Side-chain swaps in an antibody Fv against primosomal replication protein N

The target is primosomal replication protein N from Betaproteobacteria: MQNRLVLTVTVDREDALRYTPAGLPVVEMWLKHQSRQSAGGFERDVACDIQAVWVGEEAKKHAGKLAGRVMNVTGFLSQRSLRNPRLVLNIEYVEFVKG

The starting binder is an antibody Fv: VH: QVQLLQSGAELVRPGSSVKISCKASGYTSTSAQYHWVKQRPGQGLEWIGQIYDTNGKTHYNGNFRDKATLTADKSSSTAYMHLSSLTSEDSAVYFCARFDLEPNDEAYWGQGTLVTVSA VL: DIQMTQSPASLSVSVGETVTITCRASENIDDRLIWYQQKQGKSPQLLVYAASILYDGVPSRFSGSGSGTQYSLKINSLQSEDFGSYYCQHIYSRPHTFGAGTKLEIK

The predicted pose of the binder on its target:
């Protein structure tokens, strides 16, 4: 079963590094996306904001250094929890975009 | 809510073995760590080890490496601890705890299982 | 192995007082510290994780602080249901060692 999201984003806001009760490092972010897309035979400007979470030692290496960065993210969508149906992008891979 | 239900109390003789179960019910994630903790009467907590339910990988406190064996059955959401070659030193309450590996910060404890080793 | 030195071993206090319990790790544990409450005859219950994050449902009179090797749990305006034992645990490395505990008794 596929669940794959690929976006170019700017990090709007980054929360401080935290650890789960299991001890996993977690970086939470709010991402902004803007692009021009083709659908239904015409082009339109699109924009969206999405919450994201990046878990693991790679995320820890970049913690505190992400706000304002432009990056290509790959990951999957889930609900935040059973009781919170808000969608969250679970980041698996980040490629930083050079200016 | 997730609940952890442990198997019932055990009264056993020295030299025997016991297997304690810890079943997660309610909503359960498919990715978690189970931890096991020993508490002798009137004493503190001692970490025995942990197991990942996804791949069965285990880590033990060295004091328990030849005493405890941890297993997990992901399809039944149940973790197990086998204690071997029991002595009076093994008489204690044994707790399991389930910590989610997802960034939802969920953690739950079982009610404890009393093991009494008596000649 | 990392040792956790927890103090005090016991306290006799009255409802409404403020209590501070401390844990010292024998080496840096990078805020990977959990505080538990255990009432008599019950299982441990998570209060604080990552040194300072309050677990969901825990009253705001509980707070954790500290960094490096020195950590504290504070209970403001103690309530009758807060009596019991308290433990710290590090999860920085294996084994995940507990402190010896603090028994909080009503005076």
């Amino acid at each position: 079963m596929q669940n794959r999201l690929v976006l170019t984003v700017t990090v709007d806001r980054e929360d401080a590094l935290r650890y789960t009760p299991a001890g996993l490092p977690v970086v939470e972010m709010w991402l902004k996306h803007q692009s021009r897309q083709s659908a239904g035979g015409f082009e339109r400007d699109v924009a969206c904001d999405i919450q994201a979470v990046w878990v693991g030692e790679e995320a820890k290496k970049h913690a505190g250094k992400l706000a304002g960065r432009v990056m290509n993210v790959t990951g999957f969508l889930s609900q935040r929890s059973l009781r919170n149906p808000r969608l969250v992008l679970n980041i698996e891979y980040v490629e930083f975009v050079k200016g | 809510q997730v609940q952890l239900l442990q198997s019932g109390a055990e009264l056993v003789r020295p030299g025997s073995s016991v297997k304690i179960s810890c079943k997660a019910s309610g909503y359960t994630s498919t990715s978690a760590q189970y931890h096991w903790v020993k508490q002798r009467p009137g004493q503190g907590l001692e970490w025995i080890g942990q197991i990942y339910d996804t791949n069965g990988k285990t880590h033990y406190n060295g004091n328990f490496r030849d005493k405890a064996t941890l297993t997990a059955d992901k399809s039944s959401s149940t973790a197990y601890m086998h204690l071997s070659s029991l002595t009076s030193e093994d008489s204690a309450v044994y707790f399991c705890a389930r910590f989610d590996l997802e960034p939802n910060d969920e953690a739950y404890w079982g009610q404890g299982t009393l093991v009494t080793v008596s000649a | 192995d990392i040792q956790m030195t927890q103090s005090p071993a016991s306290l006799s206090v009255s409802v409404g007082e403020t209590v501070t319990i401390t844990c010292r790790a024998s080496e840096n544990i990078d805020d990977r510290l959990i505080w538990y409450q255990q009432k008599q005859g019950k299982s441990p219950q998570l209060l604080v994780y990552a040194a300072s994050i309050l677990y969901d449902g825990v009253p705001s009179r509980f707070s954790g602080s500290g960094s490096g090797t020195q950590y504290s749990l504070k209970i403001n305006s103690l309530q009758s249901e807060d009596f019991g034992s308290y433990y710290c645990q590090h999860i920085y490395s294996r084994p995940h060692t507990f402190g010896a505990g603090t028994k909080l008794e009503i005076k």

Binder residues are marked HC (heavy chain) or LC (light chain), and unmarked residues belong to the target. Numbering runs sequentially along each chain and follows no antibody scheme. All structures and outcomes here are computed, and none has been checked by experiment.

The site centres on the target stretch from Arg18 to Val26. LC Tyr49 and HC Phe99 lie against Pro21, while LC Asp30, LC Arg32 and LC Ala50 gather around Tyr19. The third HC loop pairs HC Asp105 with Arg18 and reaches a hydrophobic patch formed by Val26, Val53 and Val55. The first LC loop meets Glu57 and Lys60 on a helix, and the first HC loop touches Leu82. Each trial is compared with the parent, the best design so far.

Trial 1 makes the swap HC P103F, and the design ranks better. Both residues hydrogen-bond to Arg18 through their backbone and rest on Val26 and Val53, but phenylalanine trades Val55 for Arg80. Its larger ring may cover this patch more fully. Elsewhere, HC Leu101 leaves Leu24, while HC Gly26 and HC Thr28 gain backbone hydrogen bonds to Arg83 and Leu82, respectively. The swap is carried forward.

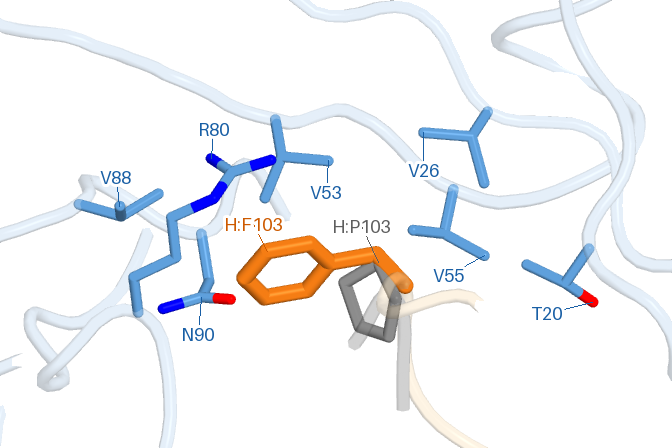
HC P103F, with the old side chain gray, the new one orange and target residues blue, including Val26, Val53, Val55 and Arg80. Here and below, any dashes link polar atoms that lie close in one sampled model; the text counts only contacts that most of the models share.

Trial 2, LC A50I, ranks far worse and is dropped. The parent's alanine sits against Tyr19. The variant cannot be placed reliably on the target, so its contacts are unknown, but a branched side chain plausibly needs more room than this spot offers.

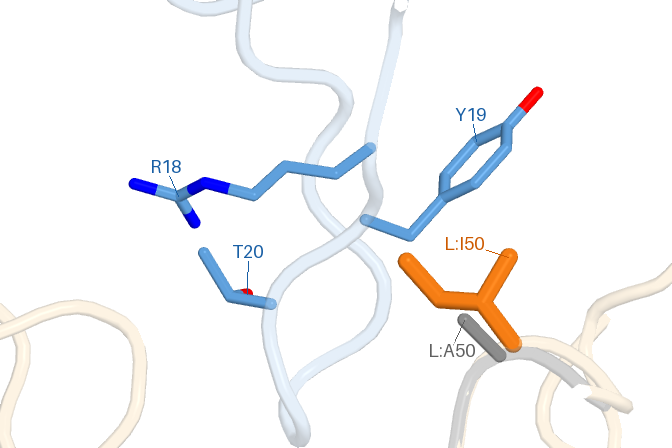
LC A50I laid onto the parent's pose, beside target Arg18, Tyr19 and Thr20.

Trial 3 combines HC Y27P with HC A107L and ranks far worse, leaving the parent in place. Beforehand, HC Tyr27 grazes Leu82 and HC Ala107 rests on Pro21; afterwards, no dependable complex is predicted. Proline could distort the first HC loop, or leucine could crowd Pro21, and the trial cannot separate these possibilities.

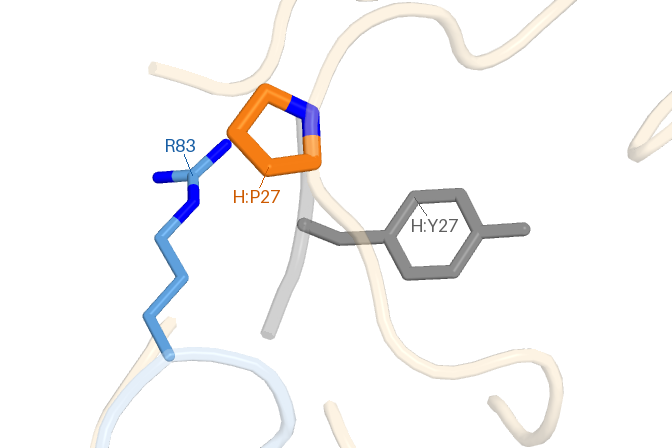
HC Y27P laid onto the parent's pose, with target Arg83.

In trial 4, LC R32I ranks worse. Arginine lies against Tyr19, hydrogen-bonds to the Gly23 backbone and forms a salt bridge with Glu57. Isoleucine keeps only the Tyr19 contact. The swap also removes a positive charge near Lys60, but the lost polar interactions seem to outweigh that relief. Arginine stays.

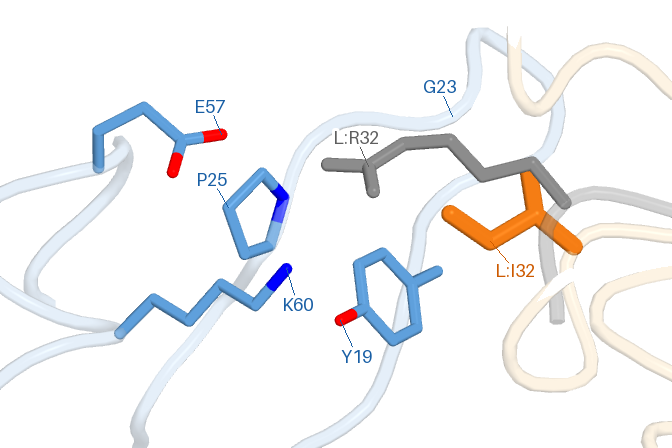
LC R32I among target Tyr19, Gly23, Glu57 and Lys60.

Trial 5 introduces HC E106Y, which ranks far worse and is discarded. The glutamate has no consistent contact with the target, yet the tyrosine variant lacks a trustworthy pose. Direct contacts do not explain this, although an effect on the shape of the third HC loop is possible.

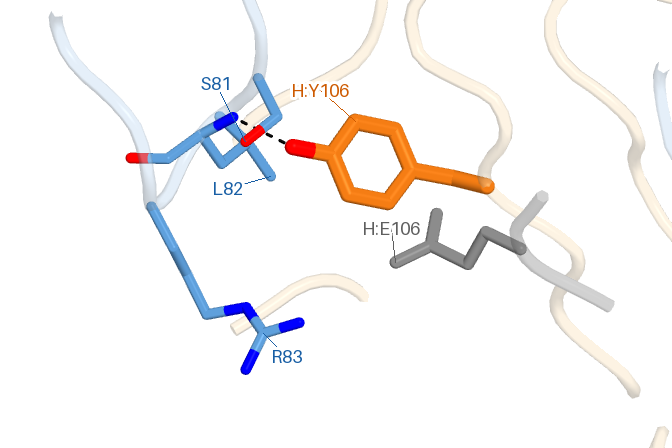
HC E106Y with target Ser81, Leu82 and Arg83.

Trial 6 pairs HC D105T with LC A50L. The result ranks far worse, and neither swap is kept. In the parent, HC Asp105 forms a salt bridge with Arg18 and touches Pro21, while LC Ala50 meets Tyr19. The variant's placement is uncertain. Threonine removes the charge, and leucine adds bulk where isoleucine already fared badly, so either or both could be responsible.

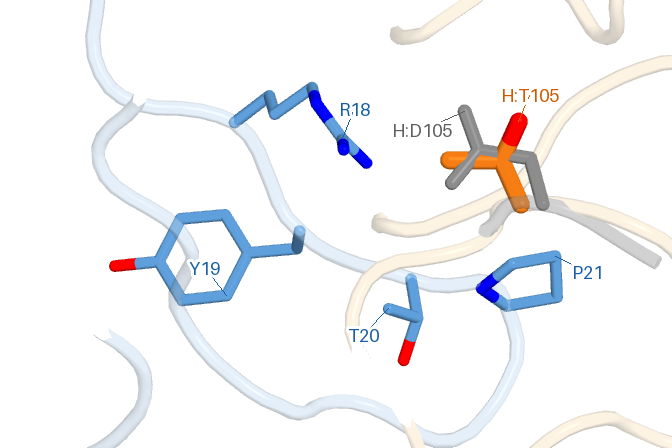
HC D105T alongside target Arg18, Tyr19, Thr20 and Pro21.

With LC I91V, trial 7 ranks far better and becomes the parent. Isoleucine touches Ala22, whereas valine, one carbon smaller, touches both Ala22 and Gly23. LC Arg32 also settles against Gly23. These target residues have little or no side chain, so trimming the binder here probably lets it sit closer to their backbone.

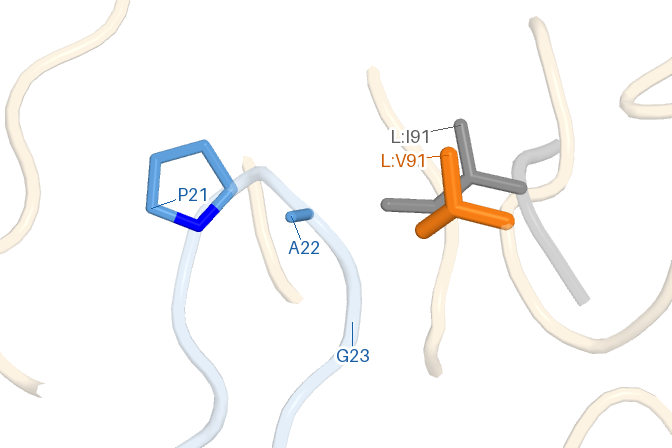
LC I91V next to target Pro21, Ala22 and Gly23.

Trial 8, HC F99M, ranks about the same, so phenylalanine remains. The ring contacts Ala22 in this parent. Methionine reaches both Pro21 and Ala22, and LC Ile34 gains contact with Pro21. Either hydrophobic side chain appears adequate, and extra contacts need not mean a better design.

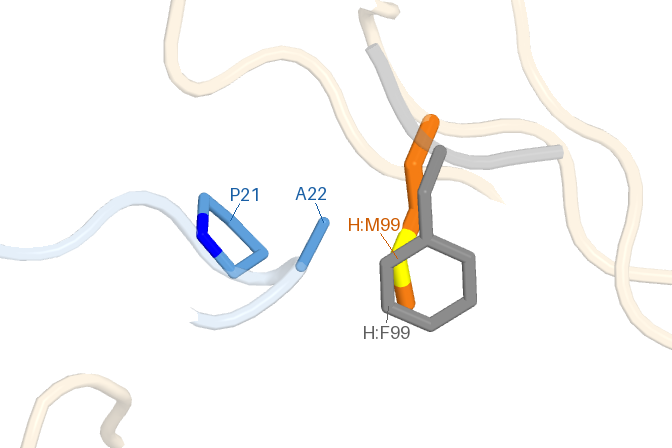
HC F99M beside target Pro21 and Ala22.

Trial 9 makes two neighbouring swaps, HC T28L and HC S29D, and ranks worse. HC Thr28 shares a backbone-to-backbone hydrogen bond with Leu82 and leans on Arg83, and leucine keeps neither interaction. Aspartate meets Leu82 more fully than the serine does, but HC Thr30 loses its own contact there. The loop seems to shift unfavourably, though neither swap can be singled out. Both are dropped.

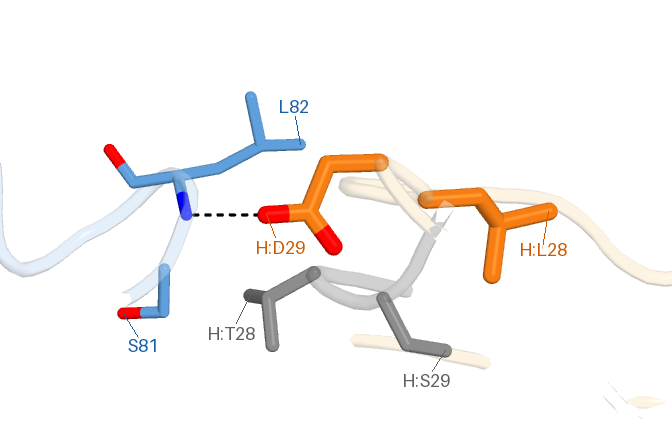
HC T28L and HC S29D with target Ser81 and Leu82, the old binder laid onto the new pose.

In trial 10, LC I53L ranks roughly level with the parent and is not adopted. Isoleucine brushes Arg18 and Tyr19, while leucine rests more squarely on Arg18 alone. This lightly engaged position seems to accept either shape.

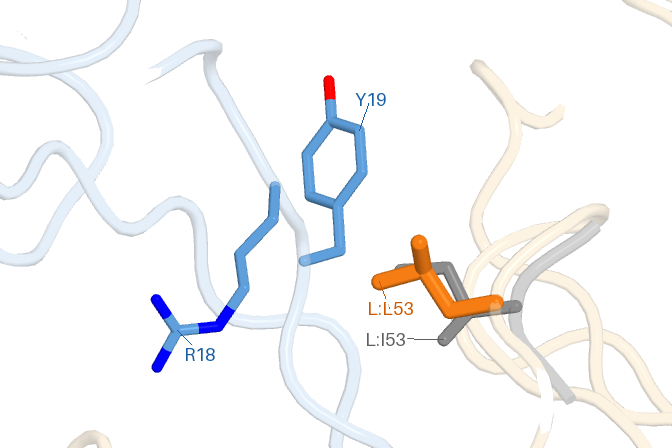
LC I53L near target Arg18 and Tyr19.

Trial 11 joins HC G26E to LC Y49W, and the pair ranks far worse. In the parent, the HC Gly26 backbone hydrogen-bonds to Arg83, and the framework residue LC Tyr49 covers Thr20 and Pro21. No convincing arrangement emerges for the variant. Glycine may allow a backbone shape that glutamate resists, or tryptophan may be too large beside Pro21. The parent stands.

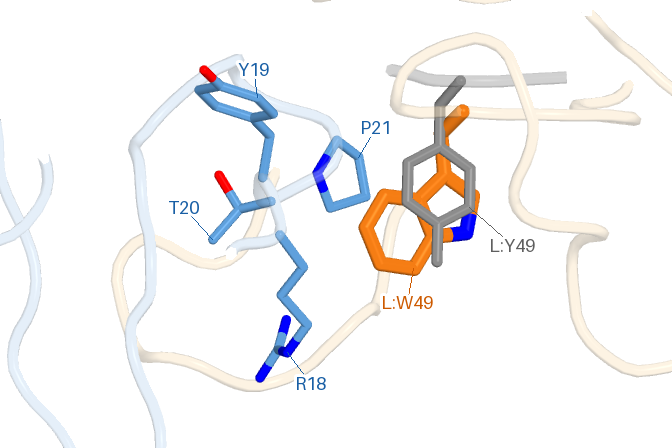
LC Y49W with target Arg18, Tyr19, Thr20 and Pro21.

Trial 12 tests HC E102W, which ranks far worse and is set aside. Glutamate only skims Thr20, Leu24 and Val55. Tryptophan lies against Val55 and Phe76, but HC Thr28 loses its hydrogen bond to Leu82 and its contact with Arg83, and HC Thr30 leaves Leu82. The big ring apparently gains local packing at the cost of displacing the first HC loop.

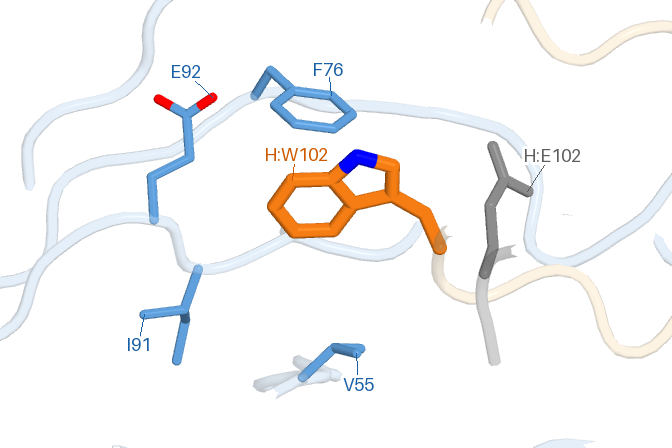
HC E102W with target Val55, Phe76, Ile91 and Glu92.

The swap in trial 13 is LC I34Y, and it ranks far worse. Isoleucine just reaches Pro21, whereas tyrosine presses on it and hydrogen-bonds to its backbone; LC Ile53 also gains contact with Arg18. However, LC Val91 loses Ala22 and Gly23, and LC Arg32 no longer packs against Gly23. Tyrosine probably props open the close fit seen in trial 7. Isoleucine is retained.

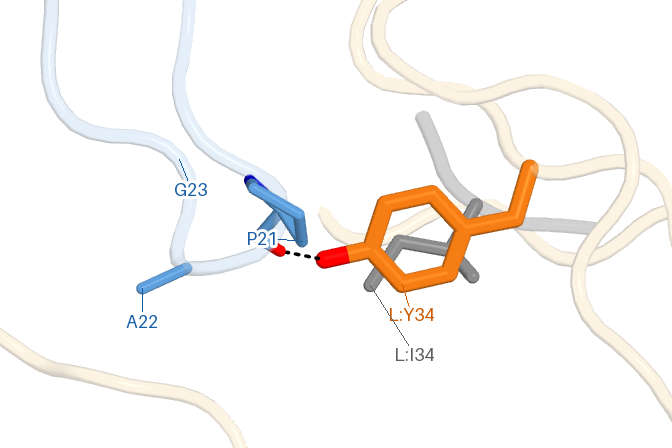
LC I34Y beside target Pro21, Ala22 and Gly23.

Trial 14, HC D105H, ranks far worse, so aspartate stays. Histidine preserves the contact with Pro21 but loses the salt bridge to Arg18. Unlike trial 6, this changes the position alone, giving good reason to infer that a negative charge facing Arg18 matters.

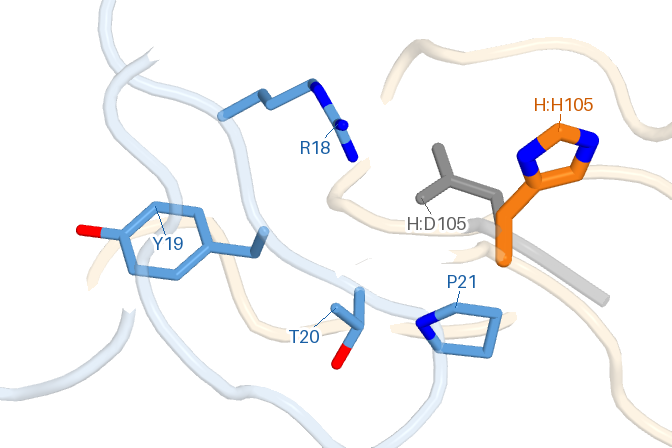
HC D105H with target Arg18, Tyr19, Thr20 and Pro21.

Trial 15 combines HC F103P and LC D31N. It ranks far worse, and both swaps are discarded. Proline keeps the backbone hydrogen bond to Arg18 and the contacts with Val26 and Val53, but gives up Arg80 and Val88. At LC position 31, a faint touch on Tyr19 disappears. Trial 1 suggests that returning to proline accounts for some of the loss, while the asparagine's share is unknown.

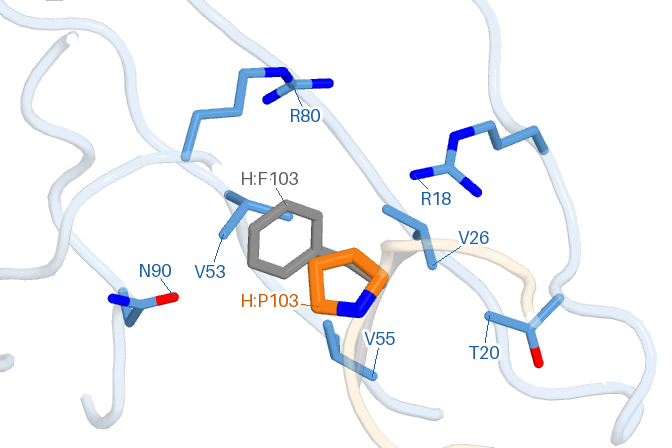
HC F103P among target residues including Arg18, Val26, Val53 and Arg80.

In trial 16, HC D100W together with LC D30H ranks far worse, and the parent is unchanged. HC Asp100 makes only glancing contact with Ala22 and Leu24, whereas LC Asp30 hydrogen-bonds to Tyr19 and forms a salt bridge with Lys60. The variant's predicted complex is too uncertain to read. Lost charge pairing and added bulk are both plausible causes.

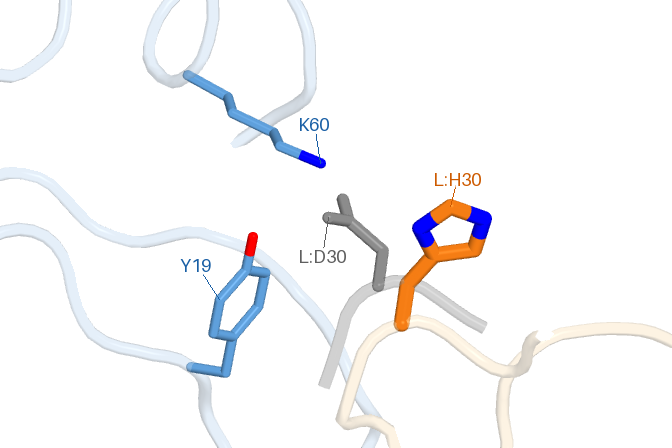
LC D30H with target Tyr19 and Lys60.

Trial 17 brings HC Y27F and LC A50S, and the design ranks better, so both are kept. Serine maintains alanine's contact with Tyr19 and adds a hydrogen bond to its backbone. At HC position 27, tyrosine's packing against Leu82 gives way to light contact with Leu82 and Arg83. Elsewhere, HC Asp105 now also packs against Arg18, and LC Ile34 and LC Leu46 against Pro21. A hydrogen bond gained with little added bulk is an appealing explanation, but neither swap is tested alone.

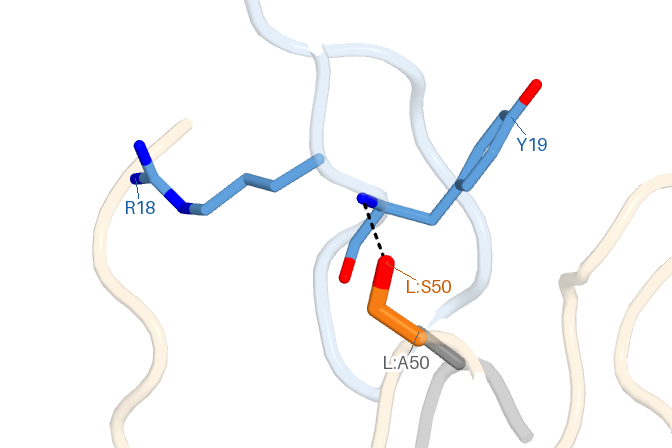
LC A50S beside target Arg18 and Tyr19.

The best design overall is the one from trial 17. It carries HC Y27F, HC P103F, LC A50S and LC I91V, ranks far better than the start, and has a confidently predicted interface.

Its sequence is: VH: QVQLLQSGAELVRPGSSVKISCKASGFTSTSAQYHWVKQRPGQGLEWIGQIYDTNGKTHYNGNFRDKATLTADKSSSTAYMHLSSLTSEDSAVYFCARFDLEFNDEAYWGQGTLVTVSA VL: DIQMTQSPASLSVSVGETVTITCRASENIDDRLIWYQQKQGKSPQLLVYSASILYDGVPSRFSGSGSGTQYSLKINSLQSEDFGSYYCQHVYSRPHTFGAGTKLEIK

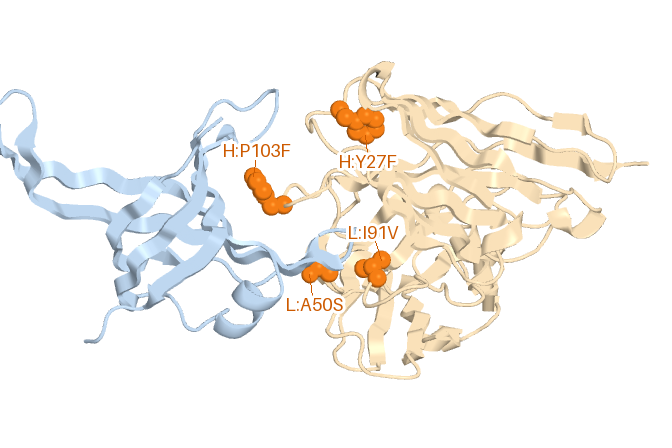
The whole final complex, with the target pale blue, the binder pale orange and the side chains that differ from the start as orange spheres.

Against this target, the predictions favor a close fit around the stretch from Tyr19 to Gly23, built from modest side chains. Valine suits LC position 91 better than isoleucine, isoleucine suits LC position 34 better than tyrosine, and LC position 50 does best with a small residue such as serine or alanine. Hydrophobic cover seems more adaptable at HC position 99, which takes phenylalanine or methionine, and at LC position 53, which takes isoleucine or leucine.

Around that centre, they favor an aromatic ring at HC position 103, spanning Val26, Val53 and Arg80, and complementary charges: HC Asp105 for Arg18, LC Arg32 for Glu57 and, on less direct evidence, LC Asp30 for Lys60. They also favor a first HC loop whose backbone stays hydrogen-bonded to Leu82 and Arg83 through HC Thr28 and HC Gly26. The changes to avoid are those that remove these charge pairs or add bulk at LC positions 34 and 50 or HC positions 102 and 106. Even where a large ring makes new contacts, the design can rank worse as other parts of the interface come away.